User: The target is a KTSC domain-containing protein: MTLSSREIAAVDYDPNALRLEVELRKGGVYEILGVPETIYQTLITSQSPGTYYHLHIRKGGYRMTRLR

The starting nanobody, numbered sequentially like the target, is: QVQLVESGGGMVQPGGSLRLSCAASGFTFSEYYMSWVRRAPGKGPEWVSDIDPDGGSTWYADSVKGRFTISRDNAKNTLYLQMNSLKPEDTALYYCAREDEEYPPRPSHWGQGTQVTVSS

Predicted complex (target, then binder):
């Protein structure tokens, strides 16, 4: 899914694995594990997805791995 | 080896200002998110502010928003924190931290800290 965000280019979410994948416009694609579906839905409906991502997902204590 | 050296702390009266510096070496500074974290007496670490690798985006804890400004000079490998309108509750040991981007993002390296004391 492509987002209209200055910070986030695209997201992909697997609710069965609780796996979020995030591509940043400044570079990097990340896998984040253990993300509840409610957090994903809040991210994609946020008026400021980049800020929501930084404060609640990147700083949210989830396991995070750079894929590329 | 990664080194982070904080400086610029001191004693200041309420309402005063200080500018903290953090000299970085041993890694490619411009590739990392950097953070300020503080530890007040008798309390655990408290996140203060983050800045992205190129300095284009910044984030602040609610307790410091509007008073503190994080910045970086990638040519000098230096991170800064401008602290204005200081309050007694800002009294803490302030740490500069480098954040890894893997599992989960958190300080992987930090300095010795610089003490900030705000009192009459």
């Amino acid at each position: 899914m492509t987002l209209s965000s200055r910070e986030i280019a695209a997201v992909d979410y697997d609710p069965n694995a609780l796996r979020l994948e995030v591509e940043l416009r400044k570079g990097g694609v990340y896998e984040i594990l253990g993300v509840p579906e409610t957090i994903y839905q809040t991210l994609i409906t946020s008026q400021s997805p980049g800020t929501y991502y930084h404060l609640h997902i990147r700083k949210g204590g989830y396991r995070m791995t750079r894929l590329r | 080896q990664v080194q982070l050296v904080e400086s610029g702390g001191g004693m200041v009266q309420p309402g005063g200002s200080l500018r903290l510096s953090c000299a970085a070496s041993g890694f490619t500074f411009s590739e990392y998110y950097m953070s300020w974290v503080r530890r007040a007496p008798g309390k655990g670490p408290e996140w203060v502010s983050d800045i992205d690798p190129d300095g284009g985006s910044t984030w602040y804890a609610d307790s410091v928003k509007g008073r503190f400004t994080i910045s970086r000079d990638n040519a000098k490998n230096t991170l800064y924190l401008q602290m204005n309108s200081l309050k007694p509750e800002d009294t803490a040991l302030y740490y500069c931290a480098r954040e890894d981007e893997e599992y989960p993002p958190r300080p992987s390296h930090w300095g010795q800290g610089t003490q900030v004391t705000v009192s009459s």

Expert: All structures and binding effects discussed here are computed predictions rather than laboratory measurements.

User: Does W59T/Y103F weaken the binder's interaction with the target?

Expert: Yes, it is predicted to weaken it. In the starting design, our baseline, binder W59 rests against target H54, and binder Y103 against target R63. Threonine removes a large ring and phenylalanine a hydroxyl, but the variant cannot be placed reliably, and either loss could be responsible.

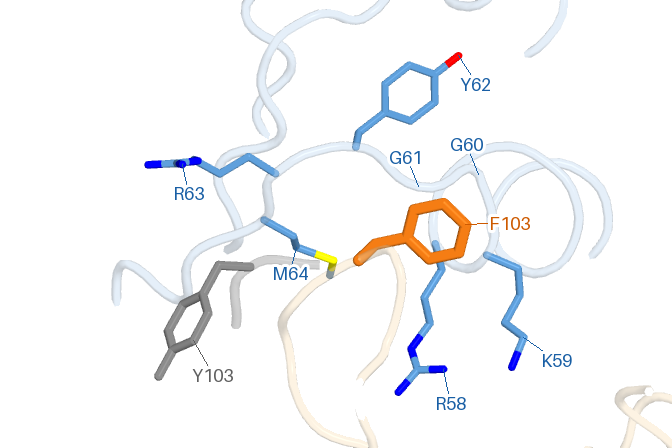
Y103F is overlaid on the baseline pose near target R63 and M64, with the old side chain gray, the new one orange and target residues blue. Here and below, any dashes link polar atoms that lie close in one sampled model; the discussion ignores those that don't recur across predictions.

User: How does predicted affinity change with D50Y/G56W?

Expert: It falls. Binder D50 hydrogen-bonds to target H54 and forms a salt bridge with target K59, while binder G56 grazes target K26. The new contacts are uncertain, but lost charge or added bulk could explain the drop.

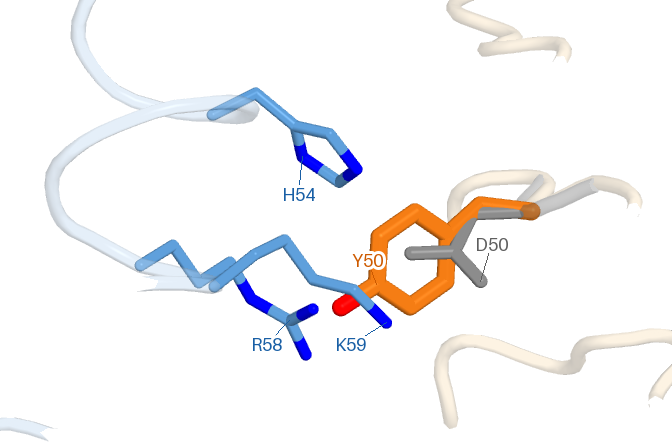
D50Y is overlaid on the baseline pose beside target H54, R58 and K59.

User: Is Y33Q/P105F enhancing, neutral or detrimental?

Expert: Detrimental, by prediction. Binder Y33 lies against target H54 and R58, and binder P105 against target R58 and M64. Glutamine gives up an aromatic face and phenylalanine may crowd proline's spot, though no dependable structure confirms this.

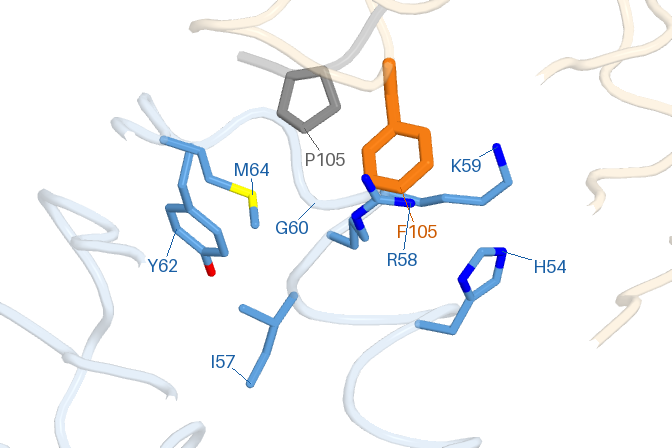
P105F is shown with target R58, K59 and M64.

User: Is binding enhanced by E101Y/Y103V?

Expert: No, predicted binding is essentially unaltered, so the baseline stays. In CDR3, binder E101 hydrogen-bonds to target Y30 and pairs with target R66. The variant's placement is unclear, but neither that charge nor the binder's Y103 ring seems indispensable.

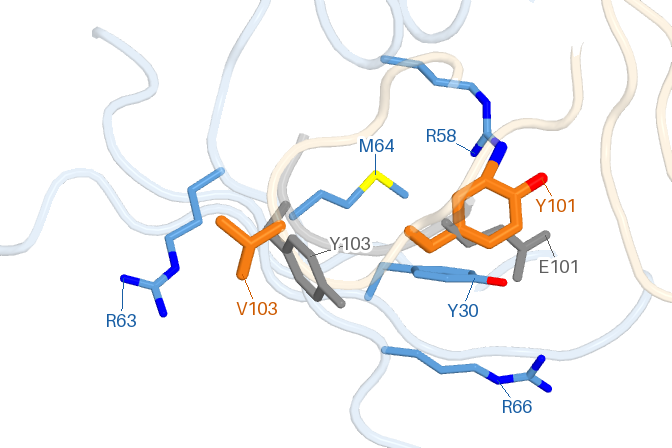
E101Y/Y103V is shown with target Y30, R63 and R66.

User: Is Y33D/W59L a stronger or weaker binder than the baseline?

Expert: Weaker, as modelled. Both mutations remove rings that lean on H54 in the target's helix. Smaller side chains probably cover it less well, although the new arrangement is unresolved.

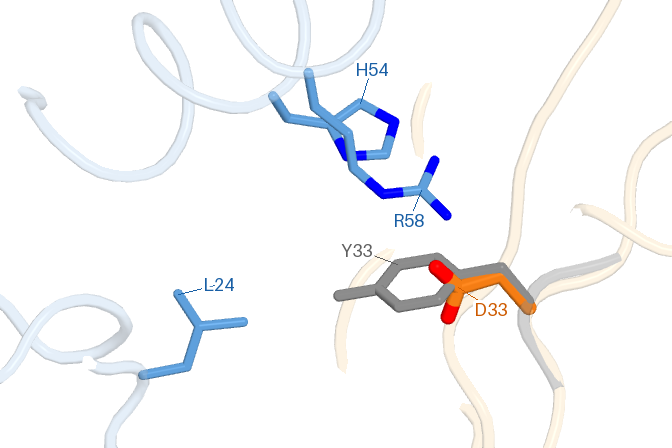
Y33D is overlaid on the baseline pose near target L24, H54 and R58.

User: Does D52L/E102D weaken the interaction?

Expert: No, the predicted interaction tightens, and this becomes the baseline. In CDR2, binder position 52 trades a salt bridge with target K26 for leucine packing against target loop residues R6 and E7. Binder D54 also loses its bridge to K26, while binder Y33 gains contact with K26 and a hydrogen bond to E7. Binder position 102 only skims the target before and after, so leucine looks the likelier contributor, but its effect is not isolated.

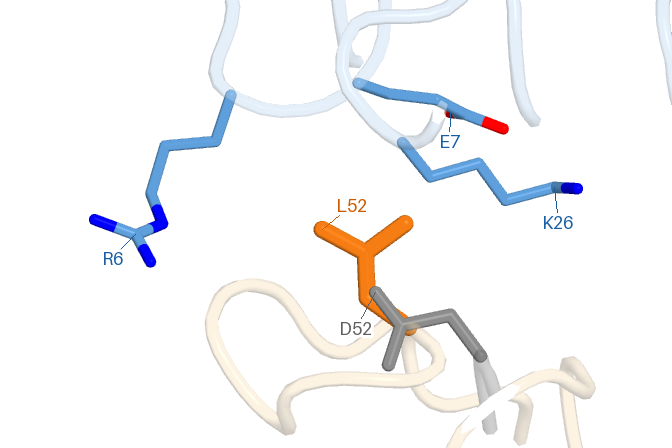
D52L is shown with target R6, E7 and K26.

User: What happens to predicted affinity with Y33N/W59N?

Expert: It falls sharply. In the baseline, both binder rings touch target E7 and H54, and between them they also cover target K26, L55 and R58. No reliable structure emerges, but two small amides seem unlikely to replace that much surface.

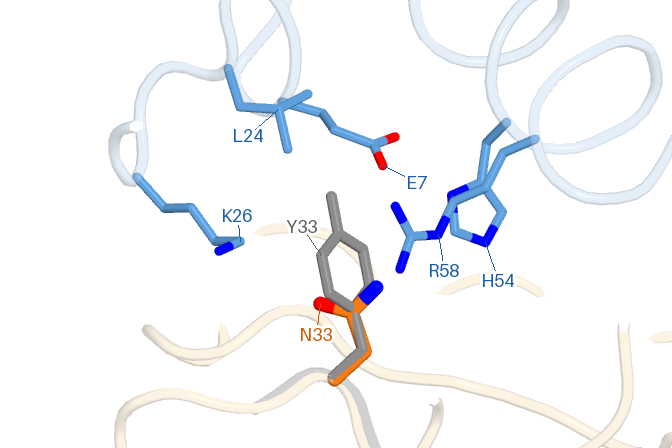
Y33N is overlaid on the baseline pose among target E7, K26, H54 and R58.

User: How would you classify D102W/P104W: enhancing, neutral or detrimental?

Expert: Neutral in the predictions, so it is not kept. Both original binder residues only brush the target, as does the new W102. Binder W104 settles against target R63, while target R58 gains a hydrogen bond from binder Y33 and loses its packing with binder P105. These changes may cancel.

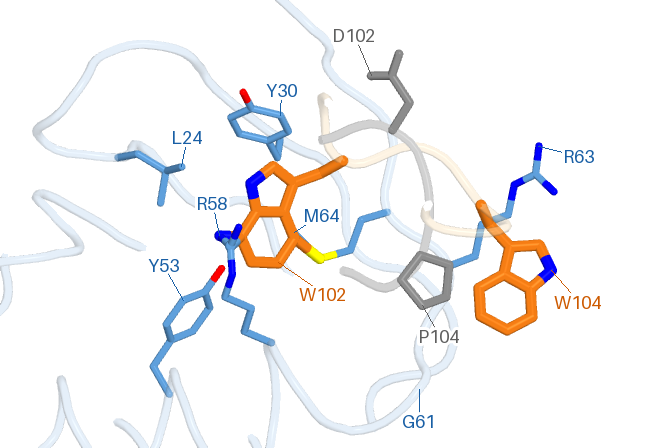
D102W/P104W is shown with target R58, R63 and M64.

User: Does D50L enhance binding?

Expert: No, predicted binding is greatly diminished. Leucine is close to aspartate in size but can supply neither the hydrogen bond to target H54 nor the salt bridge to target K59. Although its placement is uncertain, this single mutation suggests that polar chemistry matters here.

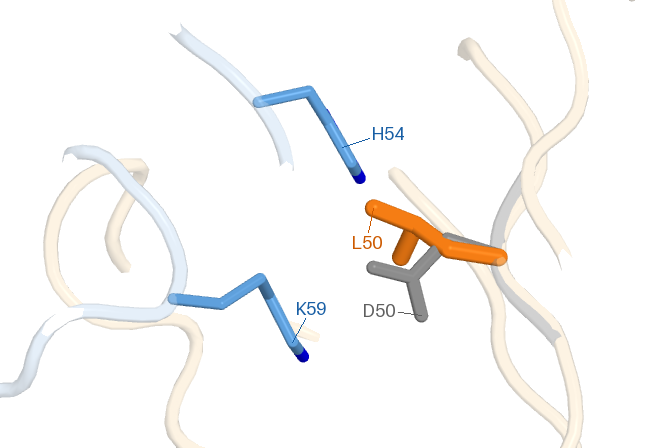
D50L is overlaid on the baseline pose beside target H54 and K59.

User: Is the E99Q variant stronger or weaker than the baseline?

Expert: Stronger, by prediction, and it becomes the baseline. Binder E99 forms salt bridges with target R58 and K59, whereas the neutral glutamine only grazes R58. Binder W59 gains contact with target T51, but the contacts do not readily explain why giving up two bridges helps.

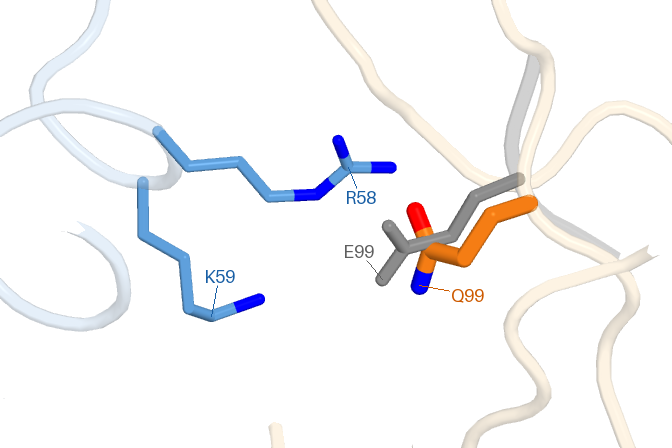
E99Q is shown with target R58 and K59.

User: Does G56E/Y103W weaken the interaction?

Expert: Yes, the predicted loss is large. Binder Y103 now lies along target G61 to M64, hydrogen-bonding to the backbone, and binder G56 sits just within reach of target R6. Tryptophan lacks tyrosine's hydroxyl, and glutamate may not fit where glycine does. Without a trustworthy pose, the cause stays open.

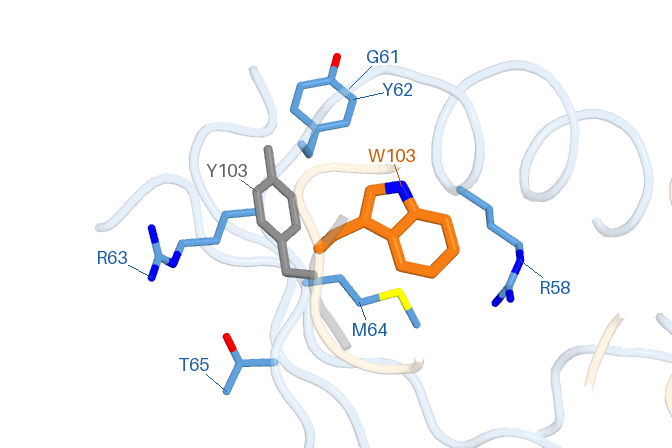
Y103W is shown with target G61, Y62, R63 and M64.

User: Describe the change in predicted affinity with D50V/W59K.

Expert: It drops steeply. Valine cannot keep binder D50's polar bonds, and lysine replaces a ring spanning target E7, T51, H54 and L55. The new geometry is unknown, but a more positive surface may also suit target K59 poorly.

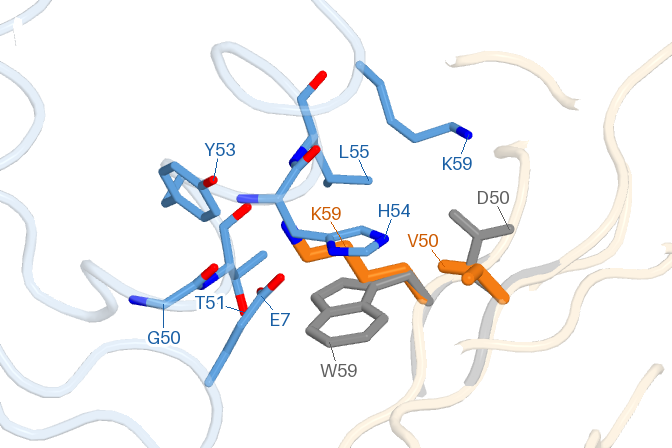
D50V/W59K is overlaid on the baseline pose near target E7, H54, L55 and K59.

User: Is the effect of E101P/Y103R enhancing, neutral or detrimental?

Expert: Strongly enhancing, as computed, and the variant becomes the baseline. Binder position 101 exchanges its current salt bridge with target K26 for a backbone hydrogen bond to target Y30. Binder D54 regains its bridge to K26, and binder D102 bonds backbone to backbone with target R66. Binder R103 loses tyrosine's contacts and sits near the like-charged target R63, which does not explain a gain. Proline may stiffen CDR3 in a useful shape, but neither mutation can be credited alone.

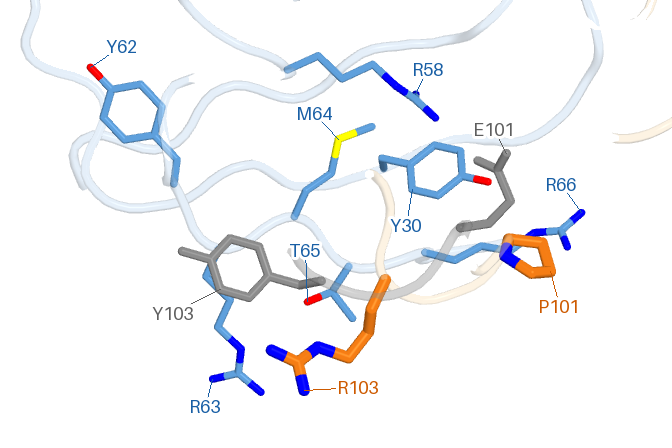
E101P/Y103R is shown with target Y30, R63 and R66.

User: Is binding enhanced by L52Y/P105Q?

Expert: No, it is predicted to be much diminished. Binder position 52 keeps target E7 but swaps R6 for K26, while binder position 105 keeps target K59 but swaps R58 for G61. Lost packing against those arginines may matter, even though binder R103 no longer sits close to target R63.

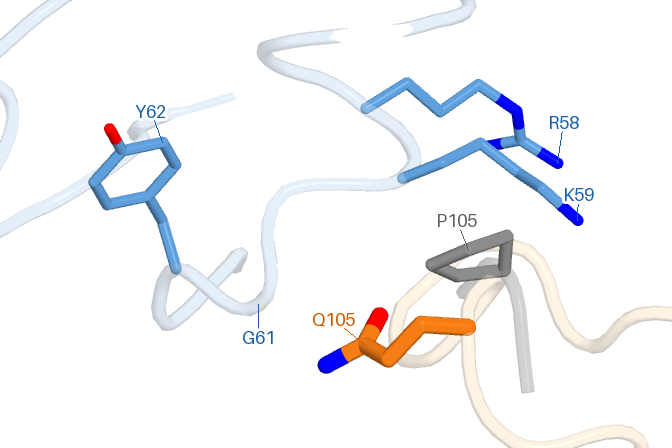
P105Q is shown near target R58, K59 and G61, with the baseline binder overlaid on the new pose.

User: Does P53L/G56S make a stronger or weaker binder than the baseline?

Expert: Far weaker, as modelled. Binder P53 hardly reaches target K26, while the backbone of binder G56 hydrogen-bonds to target R6. Proline and glycine often shape turns, so replacing them may distort CDR2, though the variant's structure is too uncertain to tell.

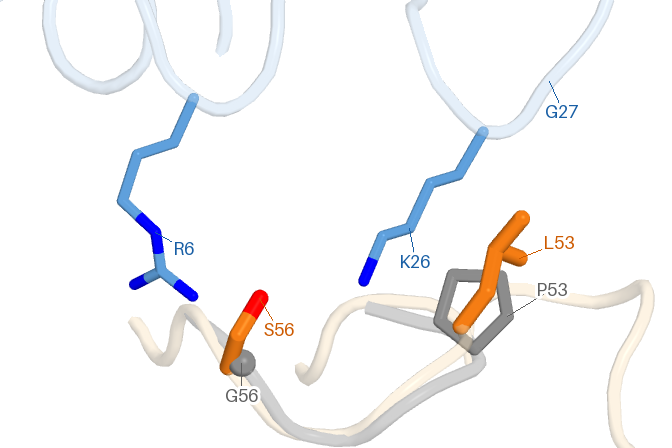
P53L/G56S is shown with target R6, K26 and G27.

User: Does P53Y/P105K weaken the interaction?

Expert: Yes, it is predicted to weaken it greatly. Binder Y53 lies against target K26 and hydrogen-bonds to its backbone, but binder D54 loses its salt bridge there. Binder K105 contacts target G61 instead of R58 and K59, perhaps repelled by their charge. Binder P101 also loses its bond to target Y30, and new CDR3 backbone bonds to target R58 apparently do not compensate.

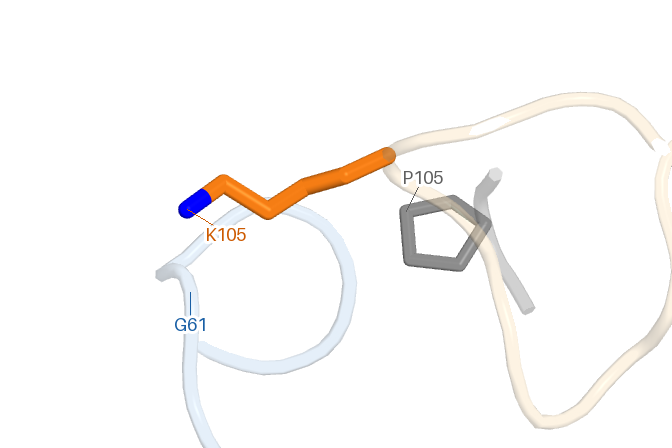
P105K is shown near target G61, with the baseline binder overlaid on the new pose.

User: Which variant ranks highest overall?

Expert: The one carrying D52L/E99Q/E101P/E102D/Y103R, predicted to bind far better than the start through a confidently modelled interface: QVQLVESGGGMVQPGGSLRLSCAASGFTFSEYYMSWVRRAPGKGPEWVSDILPDGGSTWYADSVKGRFTISRDNAKNTLYLQMNSLKPEDTALYYCARQDPDRPPRPSHWGQGTQVTVSS

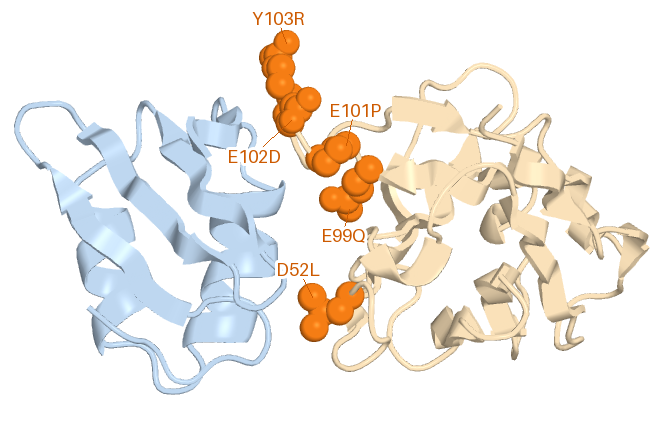
The final complex shows the target in pale blue, the binder in pale orange and side chains that differ from the start as orange spheres.

User: What does this target want from a binder?

Expert: The predictions favor aromatic cover of the target helix bearing H54, L55, R58 and K59, supplied by binder Y33, W59 and the unvaried framework residue W47. Beside them, aspartate at binder position 50 has the clearest support. Acid is not favored everywhere on this basic surface, however: binder position 99 does better as glutamine, which hydrogen-bonds to target R58 in the final model.

Around that core, the favored design places binder L52 against target R6 and E7, binder D54 opposite target K26, and CDR3 backbone bonds on target Y30 and R66. Its P101 and R103 are supported only as a pair.

The predictions argue against a hydrophobic residue at binder position 50. On the evidence of paired mutations, they also disfavor removing the binder's rings at 33 and 59, or replacing its compact P53, G56 and P105 with larger residues.